User: What is the starting design, and how does it sit on its target?
Target, a bacterial stress-response A/B barrel domain-containing protein: MIRHIVMVKLPQEIRAEAVEAIEAGMAPLPGKLSEIKYMDVGANISSSPKAHDLAIVLDFEDEAGLGVFAADPDHKEVVSYIRSRAESISIVDYVL
Starting antibody Fv: VH: EVQLEQSGAELMKPGASVKISCKATGYILSAYPMEWIKQRPGHSLEWIGEIYPRSNTGYYNEKVKGKVTFTADASSNTAYMQLSSLTSEDSAVYYCARFPTPYEYWGQGTTLTVSS VL: DIELTQSPATLSVTPGDSVSLSCRASQSIESFLHWYQQKSHESPRLLIKYANSLESGIPSRFSGSGSGTDFTLSINSVETEDFGVYFCQQALQLPFTFGGGTKLDIK

Here is the predicted structure of the unmutated complex.
Amino acid sequence: MIRHIVMVKLPQEIRAEAVEAIEAGMAPLPGKLSEIKYMDVGANISSSPKAHDLAIVLDFEDEAGLGVFAADPDHKEVVSYIRSRAESISIVDYVL
Amino acid sequence: EVQLEQSGAELMKPGASVKISCKATGYILSAYPMEWIKQRPGHSLEWIGEIYPRSNTGYYNEKVKGKVTFTADASSNTAYMQLSSLTSEDSAVYYCARFPTPYEYWGQGTTLTVSS
Amino acid sequence: DIELTQSPATLSVTPGDSVSLSCRASQSIESFLHWYQQKSHESPRLLIKYANSLESGIPSRFSGSGSGTDFTLSINSVETEDFGVYFCQQALQLPFTFGGGTKLDIK
Repeated sequence: MIRHIVMVKLPQEIRAEAVEAIEAGMAPLPGKLSEIKYMDVGANISSSPKAHDLAIVLDFEDEAGLGVFAADPDHKEVVSYIRSRAESISIVDYVL
Repeated sequence: EVQLEQSGAELMKPGASVKISCKATGYILSAYPMEWIKQRPGHSLEWIGEIYPRSNTGYYNEKVKGKVTFTADASSNTAYMQLSSLTSEDSAVYYCARFPTPYEYWGQGTTLTVSS
Repeated sequence: DIELTQSPATLSVTPGDSVSLSCRASQSIESFLHWYQQKSHESPRLLIKYANSLESGIPSRFSGSGSGTDFTLSINSVETEDFGVYFCQQALQLPFTFGGGTKLDIK
């Protein structure tokens, strides 16, 4: 089992709407992609200056499943949104 | 069915201002950003920016700083683009298109002609 | 800004010919490249998304390939309704940018 974690920091002026757009774009993916074994998308509640604005946590059985997810067009729409607007993106993958 | 209907062609003089509308039907305007794209005759498409309708926040291409202002009106389900201090360089077809990329839903375009 | 260079600028063909249109990016855009068709006095129409995914309702004679910096739109057996201008667009980085277009003309 592989856990894929993404943390995103967004420009202040679009933060609330951008978080909602990312949540909405991610929400239907588990219903479309059986390779997603677990998904959680959470908005930040911390006031820490080190905090990002949201986290995405995904579990896949193996690297092949992660590859199917990475190639999916509906997922790529969310990636395009994040990559083009985010101030910072941090990623970690690890074995469960 | 999602449709974007833009206001009609405009003939304007240099120095004037104009407001182009994009009325959304088939969805609630505040659910998605609205994108604006310019196309001058014989030129390619140019991304102008986007409006986040809920907060009325515009995000603009640096090339149009001070030229363009985006607004949205929830009651009429309509997004607007205002161009100020018009010059002949502003003569173009202007499109609205709904987020996300790739753009599936485009307005029909509004032709702006700026002529002395 | 990421610059997209399309070639050729104009391509004159007879219906039934097969063609390839090129789009090159000034830096890697991975697979975040879309293709649009635009006919005279119309808004653009989406054809291909993410380099190689055919949009629903688009004829299968259209296909896309490439990744990174080099991309190709192919039309197998051009039909009369295919004449128009074709634009590529990168969707990786703001500002989003479009190629200069390739005009597909009847010979």

Model: The heavy chain's CDR-H2 meets the target around Ile14, Glu17 and Glu20, and also reaches Arg85. The light chain lies along the target helix from Pro73 to Ser84. Numbering is sequential along each chain, not by an antibody scheme. All structures and binding changes here are computed, and none is measured.

User: What happens with heavy Tyr59Asn and light Leu92Phe?

Model: The pair ranks lower than the parent, the best design so far. Heavy position 59 loses a faint contact with target Glu13, while light Phe92 rests against target Arg83 as leucine does. Heavy Tyr52 also loses its hydrogen bond to target Tyr81, but the cause of the drop is unclear.

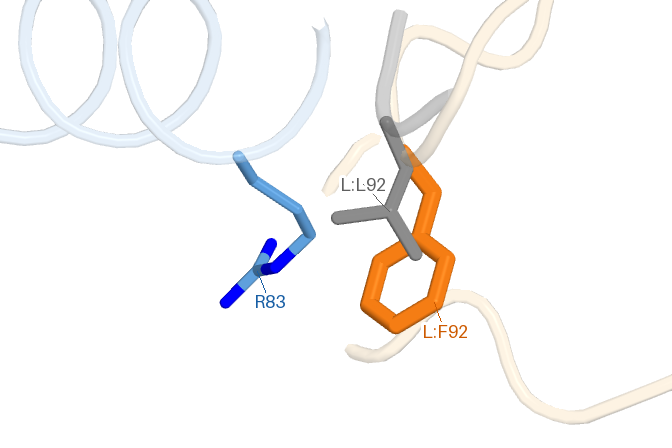
Light Leu92Phe beside target Arg83, with the old side chain gray, the new one orange and target residues blue. In every panel, a dashed line is a polar contact in that particular model; the text goes by what most predictions agree on, which may be fewer bonds.

User: And heavy Ala31Gly with heavy Pro100Gly?

Model: The predicted effect is positive, making this the new parent. Heavy Gly31 now grazes target Glu17, Ala21 and Tyr81, and heavy position 100 trades a slight touch of target Glu77 for one of Arg85. Heavy Thr57 and Tyr59 settle against target Ile14. The glycines may let the loops reseat, although the same Tyr52 hydrogen bond disappears here too.

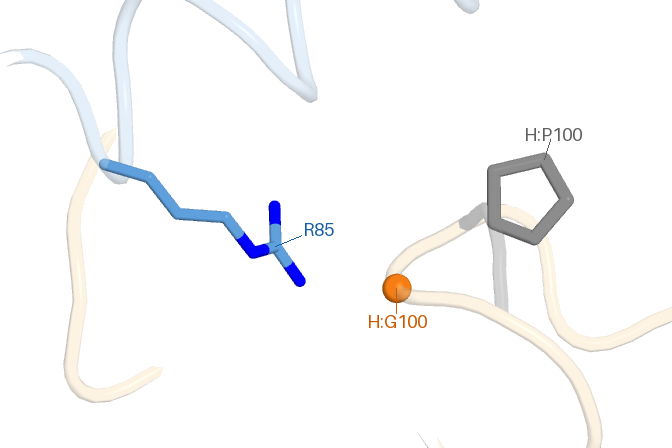
Heavy Pro100Gly near target Arg85, with the old binder laid onto the new pose.

User: What about heavy Arg54Tyr and light Leu92Gln?

Model: This variant is predicted to bind more weakly. Heavy Tyr54 stays against target Glu17 but, being neutral, cannot keep arginine's salt bridge to Glu20. Polar light Gln92 only brushes target Arg83 and Ser84, where leucine leans firmly on Arg83. Either loss could matter.

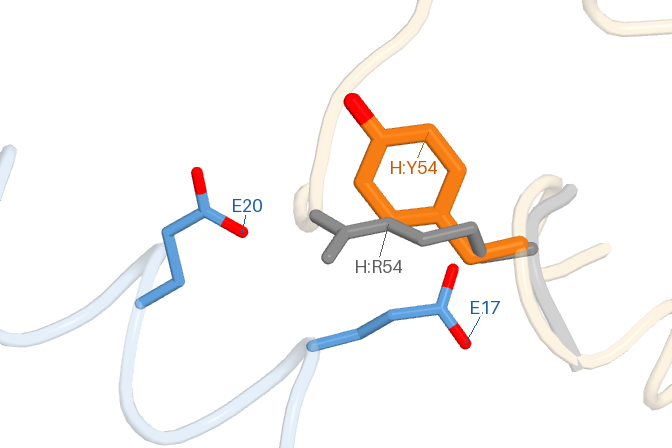
Heavy Arg54Tyr with target Glu17 and Glu20.

User: How do light Ser31Trp and Tyr50Arg fare?

Model: They rank far lower. Light Trp31 replaces a hydrogen bond to target Lys76 with bulk against Lys76 and Val79. Light Arg50 keeps target Pro73 and Lys76 but loses tyrosine's contact with Glu77, including a hydrogen bond to its backbone. A positive charge beside that lysine may also be unwelcome.

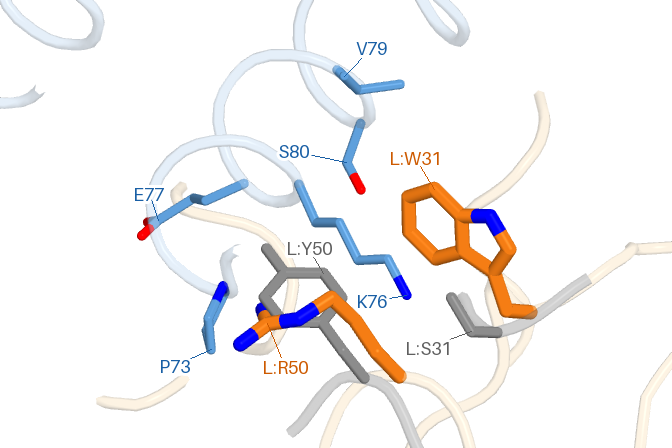
Light Tyr50Arg and Ser31Trp with target Pro73, Lys76, Glu77, Val79 and Ser80.

User: What does heavy Ser55Thr do alongside light Phe96Pro?

Model: Predicted binding is worse. Heavy Ser55 hydrogen-bonds to the backbone of target Glu13 and, partly through its own backbone, to Glu17. Branched threonine retains only part of that network. Light Pro96 no longer reaches target Ser84, which the phenyl ring covers in the parent.

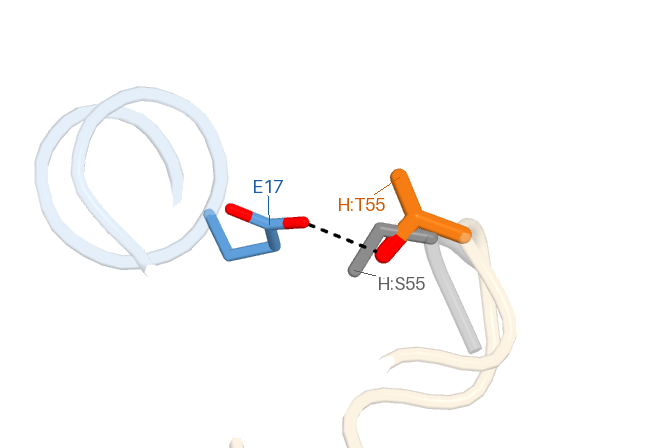
Heavy Ser55Thr at target Glu17, with the old binder laid onto the new pose.

User: Take heavy Phe99Arg with light Ser53Tyr.

Model: This design is predicted to bind more tightly and becomes the parent. Light Tyr53 keeps the contact with target Pro73 and is long enough to hydrogen-bond to the backbone of Ala71. Heavy Arg99 gives up phenylalanine's packing against target Glu77 and Tyr81, only skimming Glu77, but heavy Tyr32 now meets Tyr81. The step cannot apportion credit between the mutations.

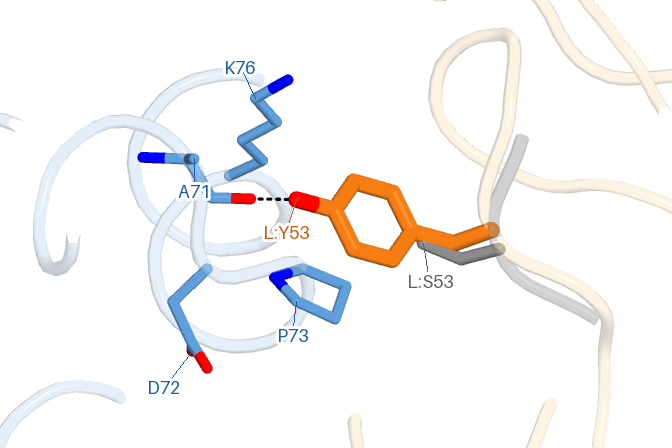
Light Ser53Tyr with target Ala71, Asp72, Pro73 and Lys76.

User: What comes of heavy Gly100Glu with light Phe32Leu and Phe96Leu?

Model: The predicted effect is strongly negative. Heavy Glu100 touches target Tyr81 but loses glycine's backbone hydrogen bond to Glu77. Light Leu32 retains only Ser80 from the target's Lys76, Val79 and Ser80 patch, and light Leu96 leaves target Ser84. Leucine seems too small to replace these rings.

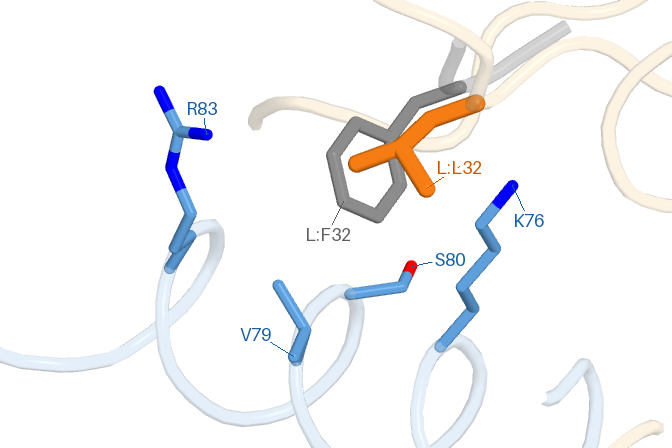
Light Phe32Leu with target Lys76, Val79, Ser80 and Arg83.

User: And heavy Glu50Ala and Tyr52Lys, plus light Ser31Thr?

Model: That ranks far lower, with no reliable placement on the target. In the parent, heavy Glu50 forms a salt bridge with target Arg85, heavy Tyr52 hydrogen-bonds to Arg85 and rests on Ile14, and light Ser31 bonds to target Lys76. Removing an acid and adding a lysine near that arginine is plausibly costly.

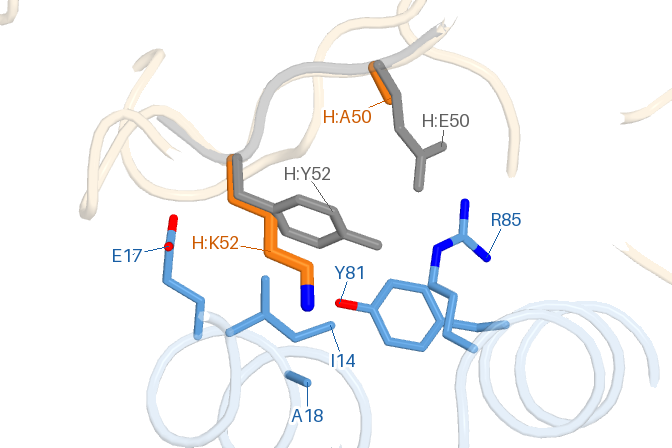
Heavy Tyr52Lys and Glu50Ala laid onto the earlier pose, with target Ile14, Glu17, Ala18, Tyr81 and Arg85.

User: What if heavy Tyr52Ile joins light Tyr50Leu and Tyr53Arg?

Model: Binding is predicted to be much worse, and the pose is too uncertain to read. The parent's tyrosines each combine packing with a hydrogen bond, to target Arg85, Glu77 and Ala71 respectively. Isoleucine and leucine lack the hydroxyl, and arginine lacks the ring.

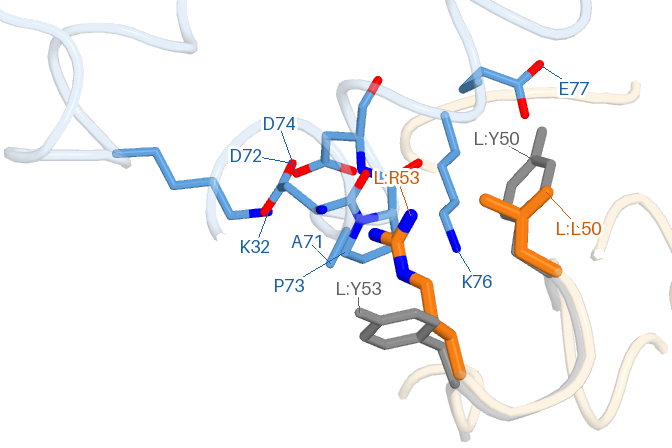
Light Tyr50Leu and Tyr53Arg laid onto the earlier pose, with target Lys32, Ala71, Asp72, Pro73, Asp74, Lys76 and Glu77.

User: How about light Tyr50Asn and Leu94Asn?

Model: The predicted effect is large and negative, with no trustworthy pose. In the parent, light Tyr50 spans target Pro73, Lys76, Glu77 and Ser80, and light Leu94 covers target Ser84. Short, polar asparagines probably cannot supply that surface.

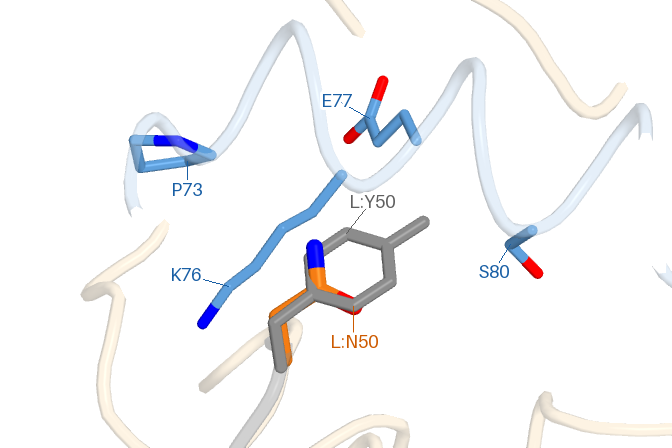
Light Tyr50Asn with target Pro73, Lys76, Glu77 and Ser80.

User: And light Tyr50Lys with Leu92Pro?

Model: The pair ranks far below the parent, and its position on the target is unresolved. Lysine lacks the broad face that light Tyr50 presents to the helix. Proline may distort CDR-L3 while removing light Leu92's contact with target Arg83.

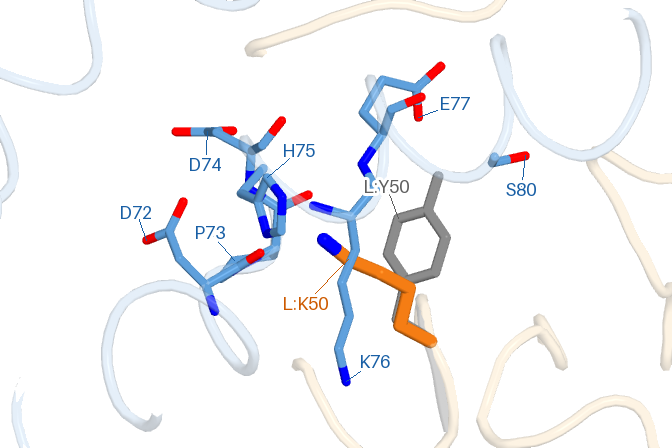
Light Tyr50Lys laid onto the earlier pose, with target Asp72 through Glu77 and Ser80.

User: What follows from heavy Tyr32Leu and Pro33Leu?

Model: Predicted binding is about unchanged, and the parent stays. Heavy position 32 loses target Ala21 and Tyr81, while heavy Leu33 presses against Tyr81, which proline only grazes. One contact may compensate for the other.

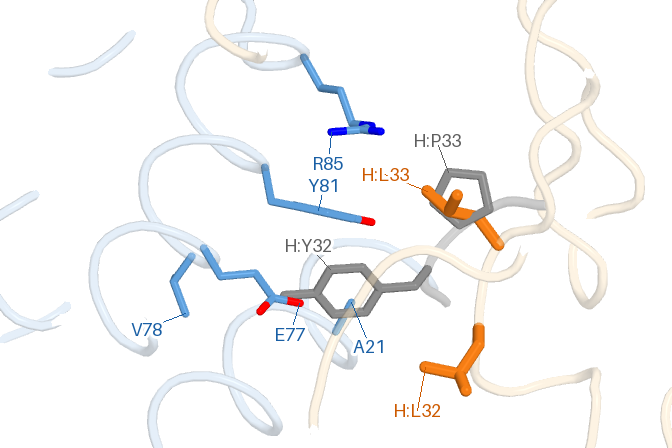
Heavy Tyr32Leu and Pro33Leu with target Ala21, Glu77, Val78, Tyr81 and Arg85.

User: What about light Tyr53Trp and Leu94Tyr?

Model: They are predicted to bind more weakly. Light Trp53 preserves the bond to target Ala71 and the packing with Pro73. Light Tyr94 leaves target Ser84 to lie against Arg85 and hydrogen-bond to it. These contacts do not clearly explain the decline.

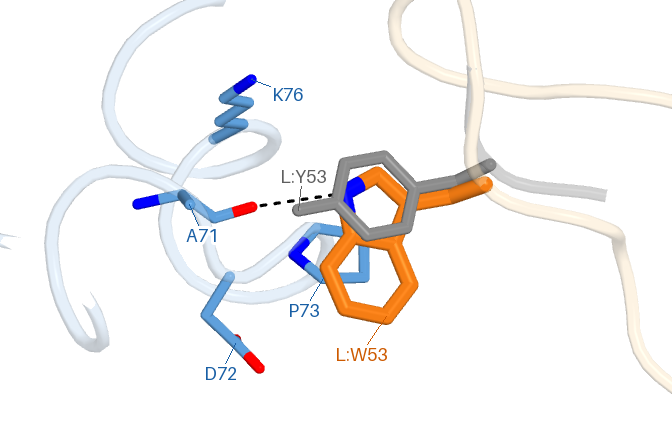
Light Tyr53Trp with target Ala71, Asp72, Pro73 and Lys76.

User: How does heavy Ser55Phe do with light Tyr53Ser?

Model: It ranks much lower. Heavy Phe55 lies against target Ala16, Glu17 and Glu20 but forfeits serine's hydrogen bonds, probably a poor trade on so acidic a surface. Light Ser53 still touches target Pro73 but cannot reach Ala71.

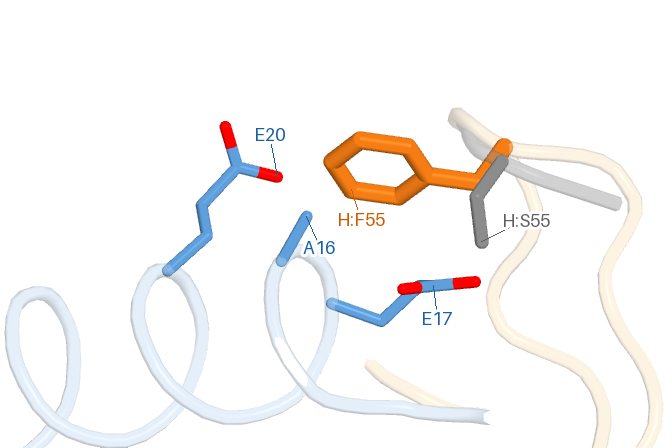
Heavy Ser55Phe with target Ala16, Glu17 and Glu20, the old binder laid onto the new pose.

User: And heavy Gly100Pro with light Ala51Asp and Ala91Ser?

Model: This is predicted to bind better, so it is the new parent. Light Ser91 adds a side-chain hydrogen bond to target Ser80 alongside the existing backbone bond. Heavy Pro100 swaps glycine's hydrogen bond to target Glu77 for packing, while light position 51 stays off the target. Heavy Arg99 now forms a salt bridge with target Glu77, and heavy Glu35 with Arg85. Since both removing and restoring this proline accompany gains, neither residue is clearly preferable.

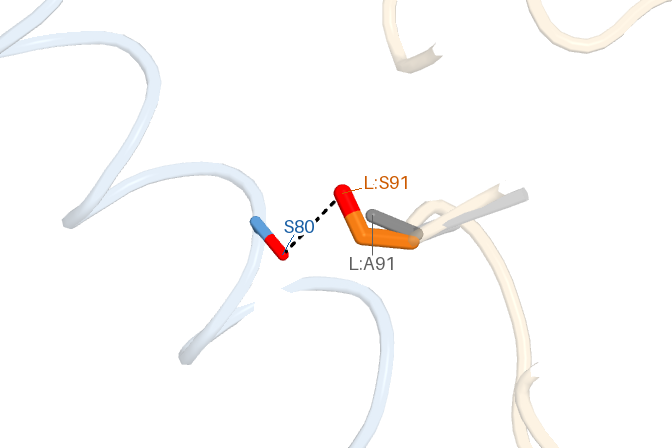
Light Ala91Ser with target Ser80.

User: What do light Tyr50Gln and Tyr53Met do?

Model: Their predicted effect is sharply negative. Light Gln50 keeps target Pro73 and Lys76 and hydrogen-bonds to Glu77, but no longer packs against it. Light Met53 retains target Pro73 and loses the Ala71 bond. Flexible chains appear to be poor substitutes for these rings.

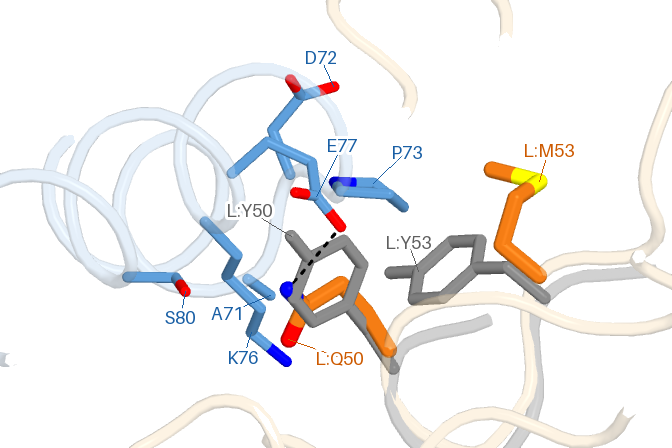
Light Tyr50Gln and Tyr53Met with target Ala71, Asp72, Pro73, Lys76, Glu77 and Ser80.

User: What about heavy Tyr32Phe, Arg54Met and Ser55Asn?

Model: The variant ranks lower. Heavy Phe32 keeps its packing but lacks the hydroxyl that bonds to target Ala21's backbone. Heavy Met54 loses the salt bridge to target Glu20, and heavy Asn55 bonds to target Glu13 but no longer to Glu17. Each mutation gives up polar contact.

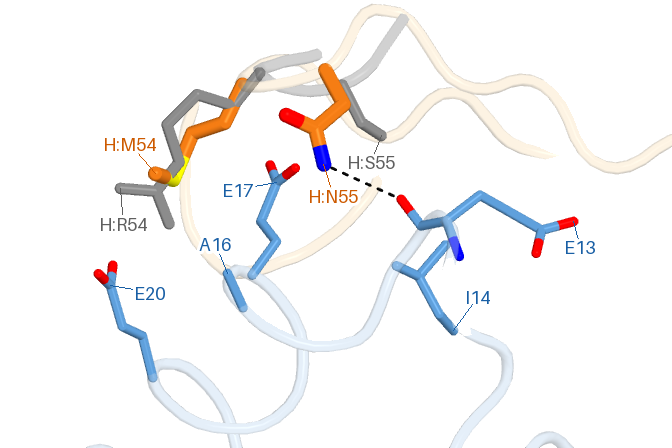
Heavy Arg54Met and Ser55Asn with target Glu13, Ile14, Ala16, Glu17 and Glu20.

User: And heavy Tyr59Asn with light Ser31Ala and Phe96Tyr?

Model: Binding is predicted to be worse. Heavy Asn59 leaves target Ile14, and light Ala31 cannot hydrogen-bond to target Lys76. Light Tyr96 gains hydrogen bonds to target Ser84 and Arg85, apparently without offsetting the losses.

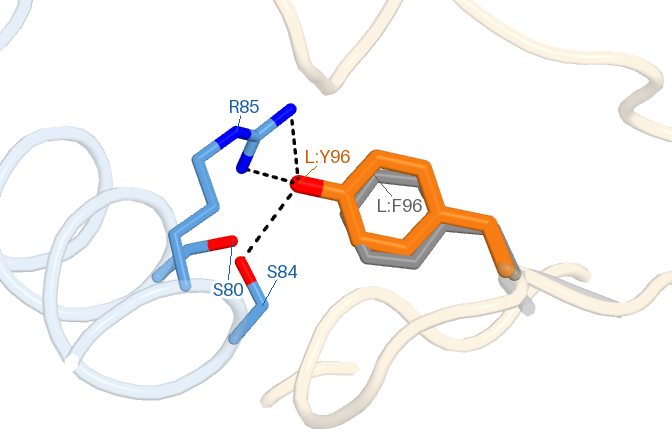
Light Phe96Tyr with target Ser80, Ser84 and Arg85.

User: Which design is best overall?

Model: The current parent ranks far higher than the start and has a confidently predicted interface. It carries heavy Ala31Gly and Phe99Arg, plus light Ala51Asp, Ser53Tyr and Ala91Ser, with heavy position 100 back to proline.
Its sequence: VH: EVQLEQSGAELMKPGASVKISCKATGYILSGYPMEWIKQRPGHSLEWIGEIYPRSNTGYYNEKVKGKVTFTADASSNTAYMQLSSLTSEDSAVYYCARRPTPYEYWGQGTTLTVSS VL: DIELTQSPATLSVTPGDSVSLSCRASQSIESFLHWYQQKSHESPRLLIKYDNYLESGIPSRFSGSGSGTDFTLSINSVETEDFGVYFCQQSLQLPFTFGGGTKLDIK

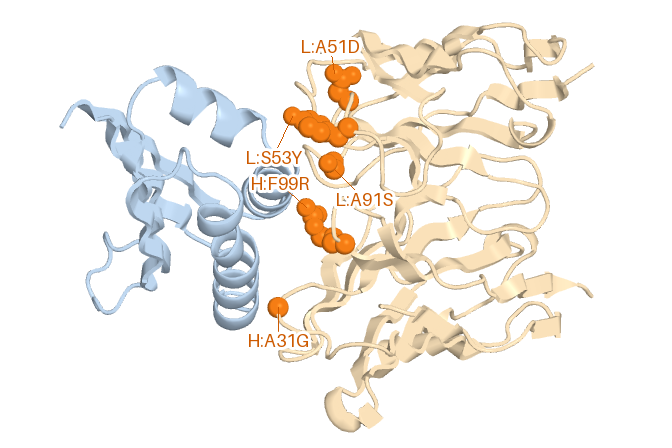
The final complex, with the target pale blue, the binder pale orange and side chains that differ from the start as orange spheres.

User: So what does this target want from a binder?

Model: The predictions favor aromatic rings along the target's Pro73 to Ser84 helix, at light Phe32, Tyr50, Tyr53 and Phe96, with leucines at light 92 and 94. Every variant replacing light Tyr50 ranks far lower. They also favor matched charges: heavy Arg54 for target Glu20, heavy Arg99 for target Glu77, and heavy Glu35 and Glu50 for target Arg85, supported by heavy Tyr52. Small hydroxyl side chains suit heavy 55, light 31 and light 91, facing target Glu17, Lys76 and Ser80 respectively.

The predictions argue against trading those rings for smaller or flexible side chains, removing the charge partners, or enlarging heavy Ser55. Because every step combines mutations, these preferences remain inferences about individual positions.